# Mutations in a nanobody directed at a site-specific integrase

The starting design was a 115-residue nanobody (VHH), modelled against a set of strands and adjoining loops on a site-specific integrase from Gammaproteobacteria. Every structure and every effect on binding described here was computed, and none was measured.

Target sequence, possibly a single domain of the integrase: MALNHTRIINAKPREKAYKLADEKGLFLYVTPKGGTYWRMKYRFGGKEKLLALGVYPDVSLAKARDKRDESRKLLADGIDPGEYQSHEESRA

Starting nanobody: QVQLQESGGGLVQAGGSLRLSCAVSGISVGFSIMYWYRQAPGKQRELVAIILDFGIIEYADSAKGRFTISRDNTKNTVYLQMDNLKPEDTAVYYCNADSDGEDYWGQGTQVTVSS

This is the structural model for those sequences.
Amino acid sequence: MALNHTRIINAKPREKAYKLADEKGLFLYVTPKGGTYWRMKYRFGGKEKLLALGVYPDVSLAKARDKRDESRKLLADGIDPGEYQSHEESRA
Amino acid sequence: QVQLQESGGGLVQAGGSLRLSCAVSGISVGFSIMYWYRQAPGKQRELVAIILDFGIIEYADSAKGRFTISRDNTKNTVYLQMDNLKPEDTAVYYCNADSDGEDYWGQGTQVTVSS
């Protein structure tokens, strides 16, 4: 099920954190205090992994999807996007 | 096979400190949403603190500024440092994990704060 802008702006905090799922492993966490965090769930080397893609609304739905698609391209090439992201940060 | 074991509770005077630990097996605390809850006699269980993946942290208003949640991924353990304790903090404290929609609870540890 694809996420949309209306679902995001109408999402209300709950007693526990919950997910608003998009596609291809992308979702938005909604926290009890109203925090909204983009994540991508993926598998690499037989292990389930998470990638942090930023904070809504600084990172929009469209931007989060772009980041997911870039990460999925790395996965298709056999590159762990979590390791790639760490290498880019280390070089700074 | 998932187990959560709280420890570190006890009796302490008002103004004192305690550090609670939650040792976890069967799931990774680094990929789970970890919560501390508490329940005083005759009251509903209430959220105290939450730590998400990547270290995102939130506190209940009653805990803000006095309690600190933290995580040690190498020991697969979550902590709650409780400072400046008050008698109203007296409760059973529970560790809770949400791992991909599966909900796991510890047995709880008693904290008693004397005036």
């Amino acid at each position: 099920m694809a996420l949309n802008h209306t679902r995001i702006i109408n999402a209300k905090p709950r007693e526990k954190a919950y997910k608003l799922a998009d596609e291809k492993g992308l979702f938005l966490y909604v926290t009890p205090k109203g925090g909204t965090y983009w994540r991508m769930k993926y598998r690499f080397g037989g292990k389930e992994k998470l990638l942090a893609l930023g904070v809504y609304p600084d990172v929009s739905l469209a931007k989060a999807r772009d980041k997911r698609d870039e990460s999925r391209k790395l996965l298709a090439d056999g590159i762990d996007p979590g390791e790639y992201q760490s290498h880019e940060e280390s070089r700074a | 096979q998932v187990q959560l074991q709280e420890s570190g509770g006890g009796l302490v005077q008002a103004g004192g400190s305690l550090r609670l630990s939650c040792a976890v097996s069967g799931i990774s605390v680094g990929f789970s949403i970890m919560y501390w809850y508490r329940q005083a006699p005759g009251k509903q269980r209430e959220l105290v603190a939450i730590i998400l993946d990547f270290g995102i942290i939130e506190y209940a208003d009653s805990a803000k500024g006095r309690f600190t949640i933290s995580r040690d991924n190498t020991k697969n353990t979550v902590y709650l440092q409780m400072d400046n304790l008050k008698p109203e903090d007296t409760a059973v404290y529970y560790c809770n994990a949400d791992s991909d929609g599966e909900d796991y609870w510890g047995q709880g540890t008693q904290v008693t704060v004397s005036s």

Residues are numbered sequentially along each chain, without an antibody numbering scheme. All mutations were in the binder, and each trial began from the best design so far, called the parent.

CDR2 supplied much of the starting interface. Its Phe54 lay against target Arg39, Leu50, Leu51 and Ala52, Asp53 formed a salt bridge with target Arg39, and Leu52, Ile56 and Glu58 between them covered target Tyr29, Thr31, Lys33 and Tyr37. Binder Leu47 and Ile50 rested on target Pro32. In CDR1, Ile33 met target Tyr29, and Tyr35 met target Lys16 and Ala17. Binder Asp61, Asp100 and Asp103 paired with target Lys33, Lys41 and Lys16, respectively, although Asp100 also sat near the like charge of target Glu48.

## 1. Serine in place of Phe54

Serine in place of Phe54 in CDR2 was predicted to impair binding severely. The phenyl ring had rested on target Arg39, Leu50, Leu51 and Ala52, and without it the nanobody could not be placed reliably. A small, polar serine probably could not cover this largely nonpolar patch.

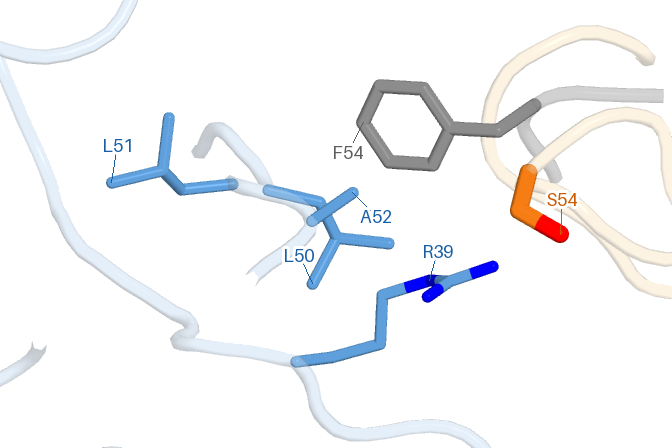
Serine (orange) in place of Phe54 (gray), with the variant laid onto the parent's pose and target Arg39, Leu50, Leu51 and Ala52 in blue. These views use one predicted model apiece and draw its polar contacts as dashes; a bond that most other predictions lack is treated as absent in the text.

## 2. Methionine in place of Asp98

With methionine in place of Asp98 in CDR3, predicted binding was greatly impaired. The aspartate had only grazed target Ala17, yet the variant had no dependable binding arrangement. So marginal a contact did not explain the loss.

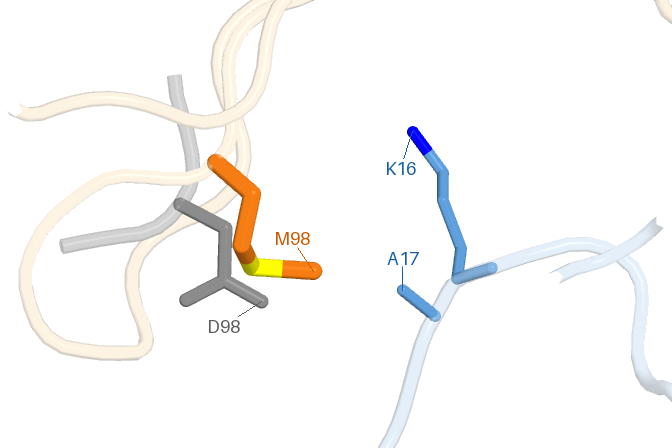
Methionine in place of Asp98, near target Lys16 and Ala17.

## 3. Glutamate in place of Asp53

Glutamate in place of Asp53 in CDR2 was predicted to impair binding sharply. The aspartate had formed a salt bridge with target Arg39 while lying against target Leu50, whereas the variant's position was uncertain. Glutamate keeps the charge and adds a methylene group, so the reach of the carboxylate probably mattered.

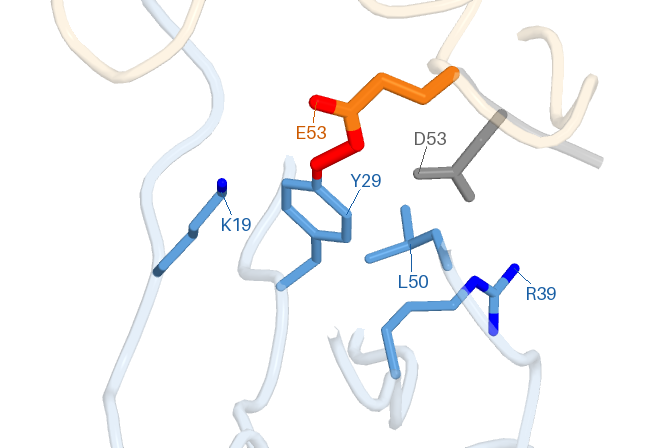
Glutamate in place of Asp53, with target Lys19, Tyr29, Arg39 and Leu50.

## 4. Phenylalanine in place of Tyr35

Putting phenylalanine in place of Tyr35 in CDR1 was predicted to impair binding. Tyrosine had leaned on target Lys16 and hydrogen-bonded to the backbone of target Ala17. The variant yielded no trustworthy structure, but because phenylalanine lacks only the hydroxyl, loss of that bond was the likely cost.

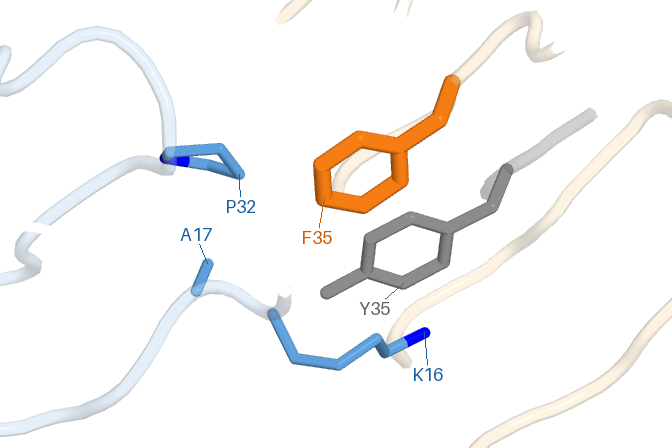
Phenylalanine in place of Tyr35, beside target Lys16, Ala17 and Pro32.

## 5. Phenylalanine in place of Ile56

For phenylalanine in place of Ile56 in CDR2, the prediction was a large impairment of binding. Isoleucine had sat against target Tyr37, and the mutant could not be positioned with confidence. Aromatic rings often pair well, but this site may have lacked room for a larger, rigid side chain.

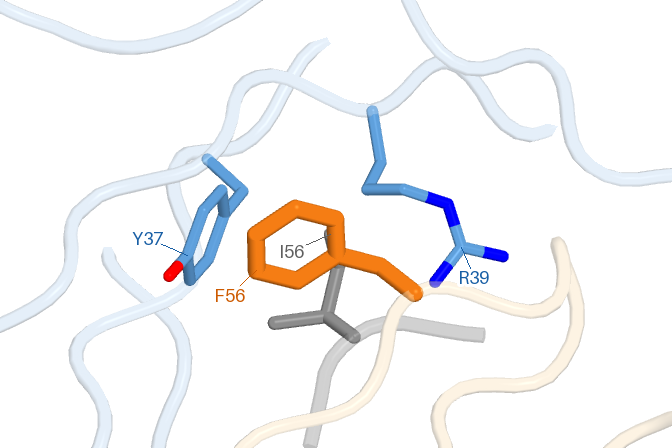
Phenylalanine in place of Ile56, with target Tyr37 and Arg39.

## 6. Methionine in place of Ile56 and leucine in place of Asp98

Together, methionine in place of Ile56 and leucine in place of Asp98 were predicted to impair binding greatly. The original residues had touched target Tyr37 and, faintly, Ala17; the new contacts could not be determined. The result resembled trial 2, which also made position 98 hydrophobic, but either mutation could have been responsible.

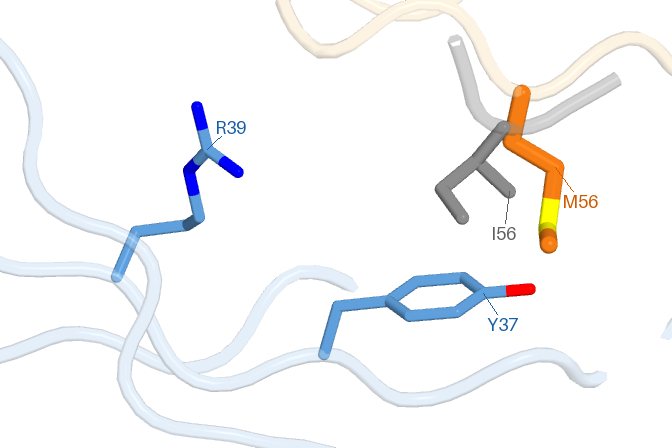
Methionine in place of Ile56, near target Tyr37 and Arg39.

## 7. Leucine in place of Phe31

Leucine in place of Phe31 in CDR1 was predicted to improve binding, and the variant became the parent. Phenylalanine had made no consistent contact with the target, whereas leucine settled against target Leu50. The smaller, branched side chain apparently fitted a hydrophobic surface that the ring had not used.

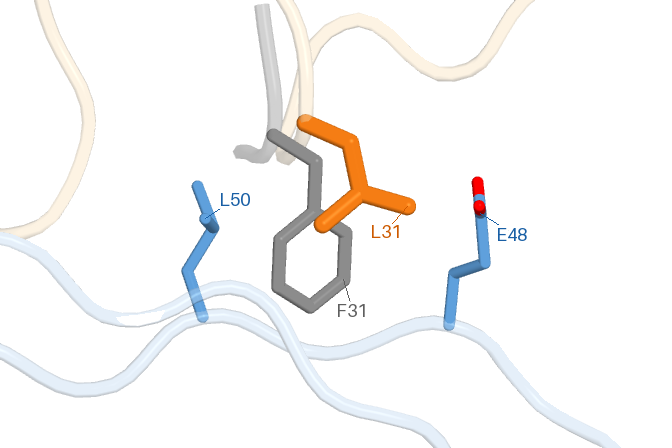
Leucine in place of Phe31, with target Glu48 and Leu50.

## 8. Glycine in place of Tyr35 and isoleucine in place of Glu58

Glycine in place of Tyr35, combined with isoleucine in place of Glu58, strongly impaired predicted binding. Glu58 in CDR2 had hydrogen-bonded to target Thr31 and the backbone of target Lys33, which an isoleucine side chain cannot do. Glycine removed the side chain that met target Lys16 and Ala17. No reliable complex emerged, and the two effects could not be separated.

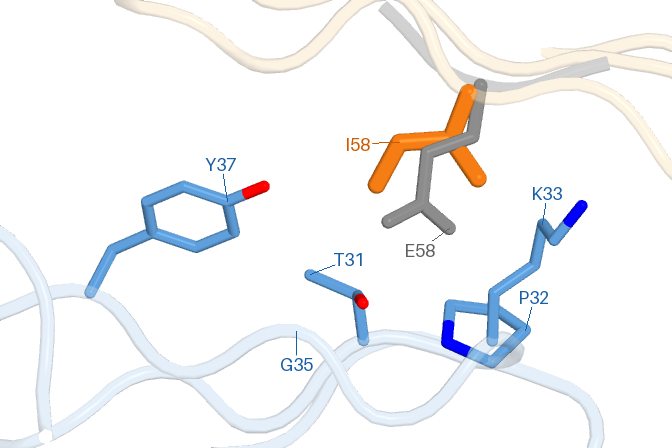
Isoleucine in place of Glu58, among target Thr31, Pro32, Lys33, Gly35 and Tyr37.

## 9. Alanine in place of Leu52 and tyrosine in place of Phe54

The CDR2 pair of alanine in place of Leu52 and tyrosine in place of Phe54 was predicted to impair binding severely. Leu52 had covered target Tyr29 and Thr31, and Phe54 the patch around target Leu51. The variant's placement was unresolved, but alanine may have left a gap, and tyrosine's hydroxyl may have fitted the patch poorly.

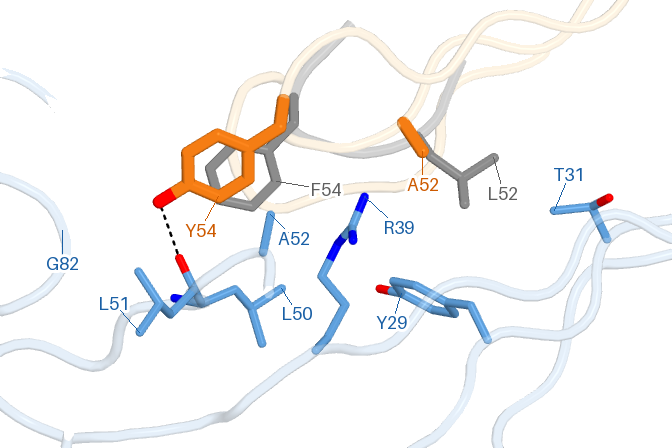
Alanine in place of Leu52 and tyrosine in place of Phe54, with target Tyr29, Thr31, Arg39 and Leu50 to Ala52.

## 10. Serine in place of Tyr35 and phenylalanine in place of Ile56

With serine in place of Tyr35 and phenylalanine in place of Ile56, binding was predicted to be heavily impaired. No credible arrangement replaced the parent's contacts with target Lys16, Ala17 and Tyr37. Phe56 had already been damaging alone, and serine was probably too short to reach the target backbone as tyrosine had.

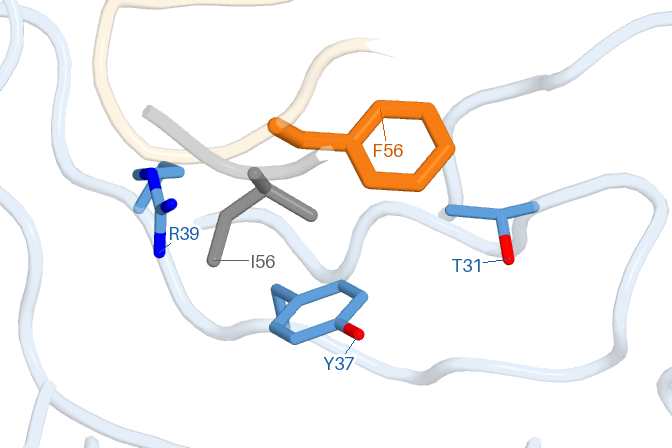
Phenylalanine in place of Ile56, beside target Thr31, Tyr37 and Arg39.

## 11. Threonine in place of Ile57

Threonine in place of Ile57 in CDR2 improved predicted binding and was carried forward. Neither residue touched the target consistently, although elsewhere the binder's own Tyr37 came to rest on target Lys16. Threonine keeps the beta branching of isoleucine while being smaller and more polar. Its benefit was presumably indirect, since local contacts did not explain it.

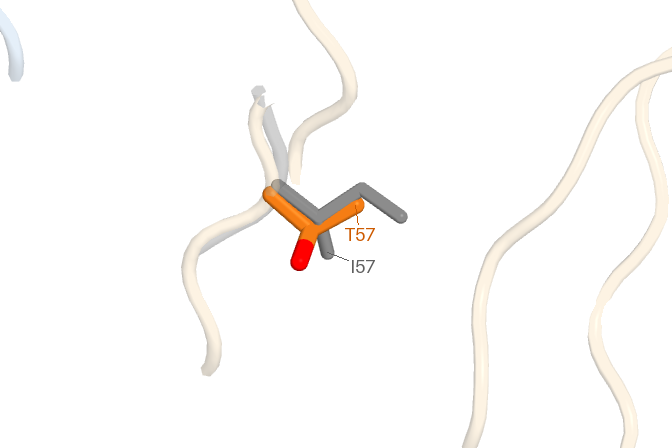
Threonine in place of Ile57, with no target residue close enough to be drawn.

## 12. Lysine in place of Phe54

Lysine in place of Phe54 was predicted to impair binding by a wide margin. The ring's contacts with target Arg39 and Leu50 to Ala52 gave way to an ill-defined complex. Lysine lacks a flat hydrophobic face, and its positive charge was probably unwelcome beside the arginine.

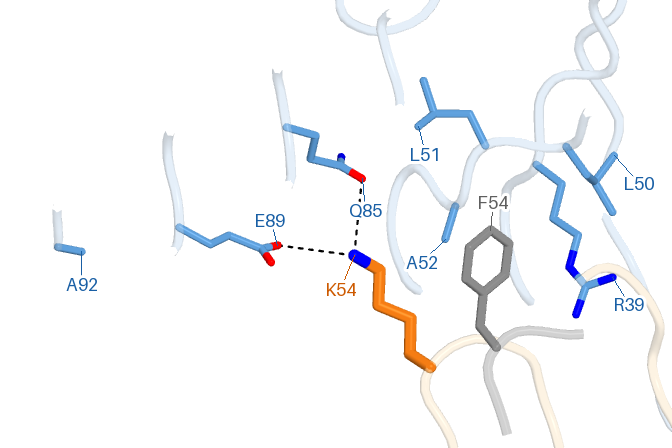
Lysine in place of Phe54, with target residues including Arg39, Leu50, Leu51 and Ala52.

## 13. Tyrosine in place of Phe54 and tryptophan in place of Asp103

Combining tyrosine in place of Phe54 with tryptophan in place of Asp103 was predicted to impair binding. Tyr54 still touched target Leu51 and Ala52 but no longer met Arg39 or Leu50. In CDR3, Trp103 lay against target Lys16, where aspartate had formed a salt bridge. Binder Tyr37 gained a hydrogen bond to that lysine, which apparently did not compensate. Either mutation, or both, could have caused the decline.

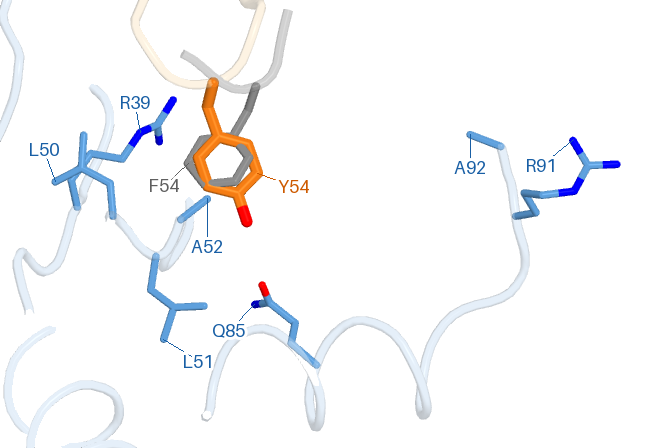
Tyrosine in place of Phe54, with target residues including Arg39 and Leu50 to Ala52.

## 14. Glutamate in place of Asp53 and glycine in place of Phe54

Glutamate in place of Asp53 and glycine in place of Phe54 were jointly predicted to impair binding severely. In this parent, both original residues met target Arg39 and Leu50, and Asp53 also hydrogen-bonded to target Tyr29. The variant could not be placed reliably, consistent with the earlier effects of lengthening the acid or removing the ring.

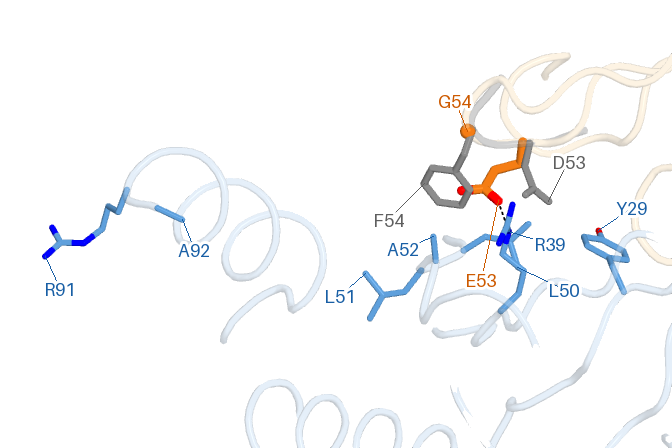
Glutamate in place of Asp53 and glycine in place of Phe54, near target Tyr29, Arg39 and Leu50 to Ala52.

## 15. Phenylalanine in place of Val29 and tyrosine in place of Ser99

Phenylalanine in place of Val29 in CDR1, with tyrosine in place of Ser99 in CDR3, was predicted to improve binding, and both entered the parent. Ser99 had made no lasting contact, but the longer tyrosine hydrogen-bonded to target Glu48, which binder Leu31 now touched as well. Binder position 29 had no persistent contact before or after. Meanwhile, binder Tyr37 lost its contact with target Lys16, and Leu52 lost its contact with target Tyr29. Engagement of Glu48 plausibly outweighed those losses, although neither mutation was tested alone.

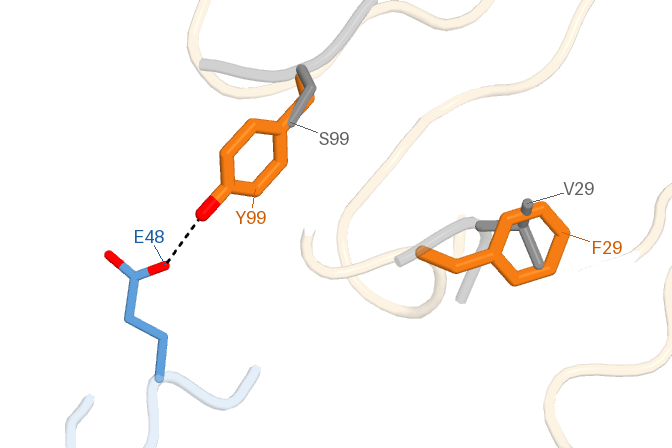
Tyrosine in place of Ser99 and phenylalanine in place of Val29, with target Glu48.

## 16. Phenylalanine in place of Leu31

Restoring phenylalanine in place of Leu31 was predicted to impair binding. Leucine had touched target Glu48 and Leu50, while the ring reached only Glu48. This mirrored trial 7 and supported the inference that leucine's advantage lay in its fit against target Leu50.

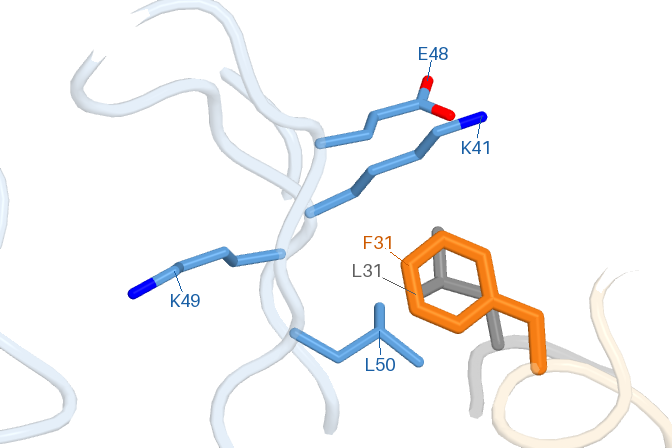
Phenylalanine in place of Leu31, with target Lys41, Glu48, Lys49 and Leu50.

## 17. Aspartate in place of Leu31

With aspartate in place of Leu31, a large impairment of binding was predicted. The leucine that had met target Glu48 and Leu50 was gone, and the complex became uncertain. Although similar in shape, aspartate probably suited the nonpolar Leu50 poorly and may have been repelled by Glu48.

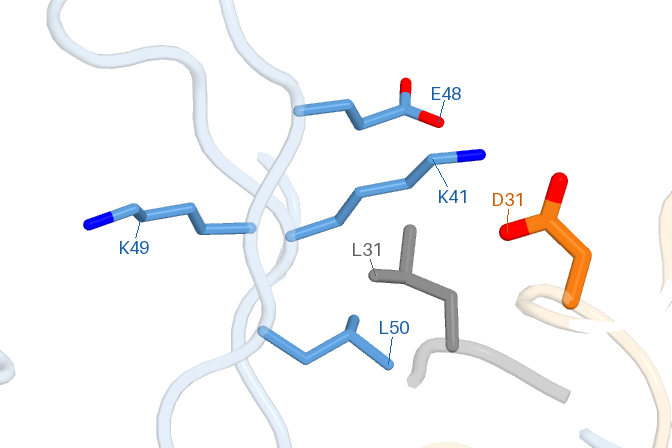
Aspartate in place of Leu31, near target Lys41, Glu48, Lys49 and Leu50.

## 18. Leucine in place of Ile50 and asparagine in place of Ile56

Leucine in place of Ile50 and asparagine in place of Ile56, both in CDR2, were predicted to improve binding and were retained. Binder Leu50 rested on target Pro32, as isoleucine had. Asn56 preserved the contact with target Tyr37 and added a hydrogen bond to target Arg39, while binder Leu31 gained contact with target Lys49. A compact amide may have suited this site better than the bulky phenylalanine tried earlier, but the trial did not isolate its contribution.

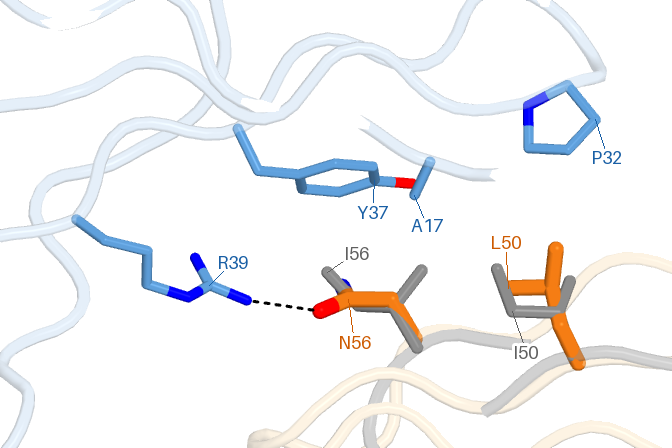
Asparagine in place of Ile56 and leucine in place of Ile50, with target Ala17, Pro32, Tyr37 and Arg39.

## 19. Tryptophan in place of Leu52

Tryptophan in place of Leu52 was predicted to impair binding greatly, so the parent was kept. Leucine had fitted against target Thr31 and Tyr37, and no convincing placement was found for the variant. The indole was probably too large for that space.

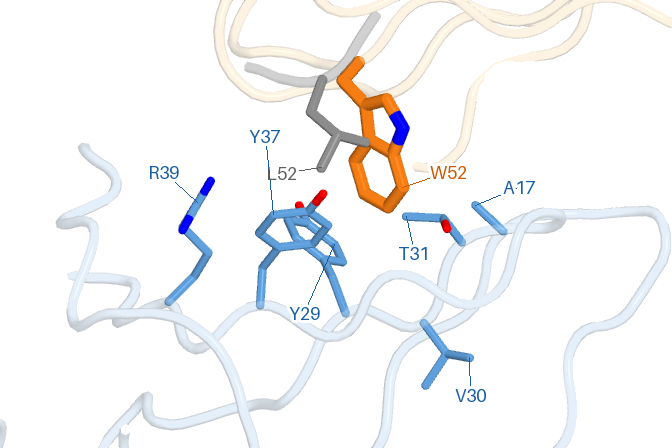
Tryptophan in place of Leu52, with target residues including Tyr29, Thr31, Tyr37 and Arg39.

## The resulting design and the target's preferences

The best design came from trial 18, and its predicted binding was greatly improved over the start. Its new residues were Phe29, Leu31, Leu50, Asn56, Thr57 and Tyr99, and its interface was modelled with confidence. The hydrogen bond from Tyr99 to target Glu48 was not among its final contacts.

Final nanobody: QVQLQESGGGLVQAGGSLRLSCAVSGISFGLSIMYWYRQAPGKQRELVALILDFGNTEYADSAKGRFTISRDNTKNTVYLQMDNLKPEDTAVYYCNADYDGEDYWGQGTQVTVSS

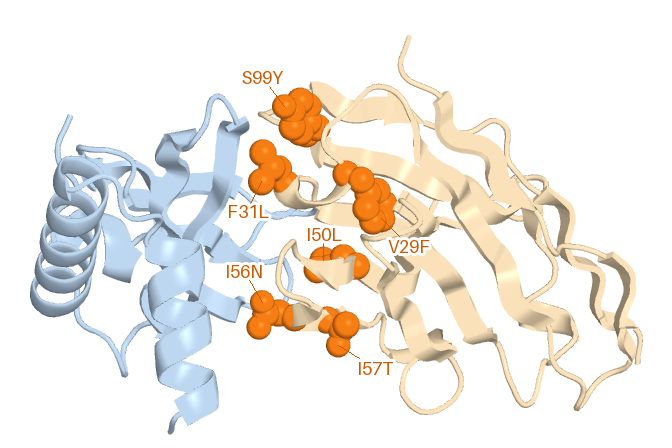
The whole final complex, with the target in pale blue, the binder in pale orange and the side chains that differ from the start as orange spheres.

The predictions favored a closely fitted CDR2 on the target's strands. Binder position 54 was best served by phenylalanine over target Arg39 and Leu50 to Ala52, position 53 by a short acid paired with Arg39, and position 52 by a medium-sized aliphatic side chain against target Thr31 and Tyr37. Asparagine at 56, reaching target Arg39, was favored in combination with leucine at 50 on target Pro32. In CDR1, the preferred residues were leucine at 31, against target Leu50, and tyrosine at 35, bonded to the backbone of target Ala17.

Around this core, the favored design kept binder Asp61, Asp100 and Asp103 opposite target Lys33, Lys41 and Lys16, along with hydrogen bonds from Glu58 and Asn96, although none of these was tested alone. The predictions argued against small or charged residues at 54, a longer acid at 53, bulky rings at 52 or 56, phenylalanine or aspartate at 31, and loss of the hydroxyl at 35. They also disfavored a hydrophobic replacement for Asp98, even though that residue made little contact with the target.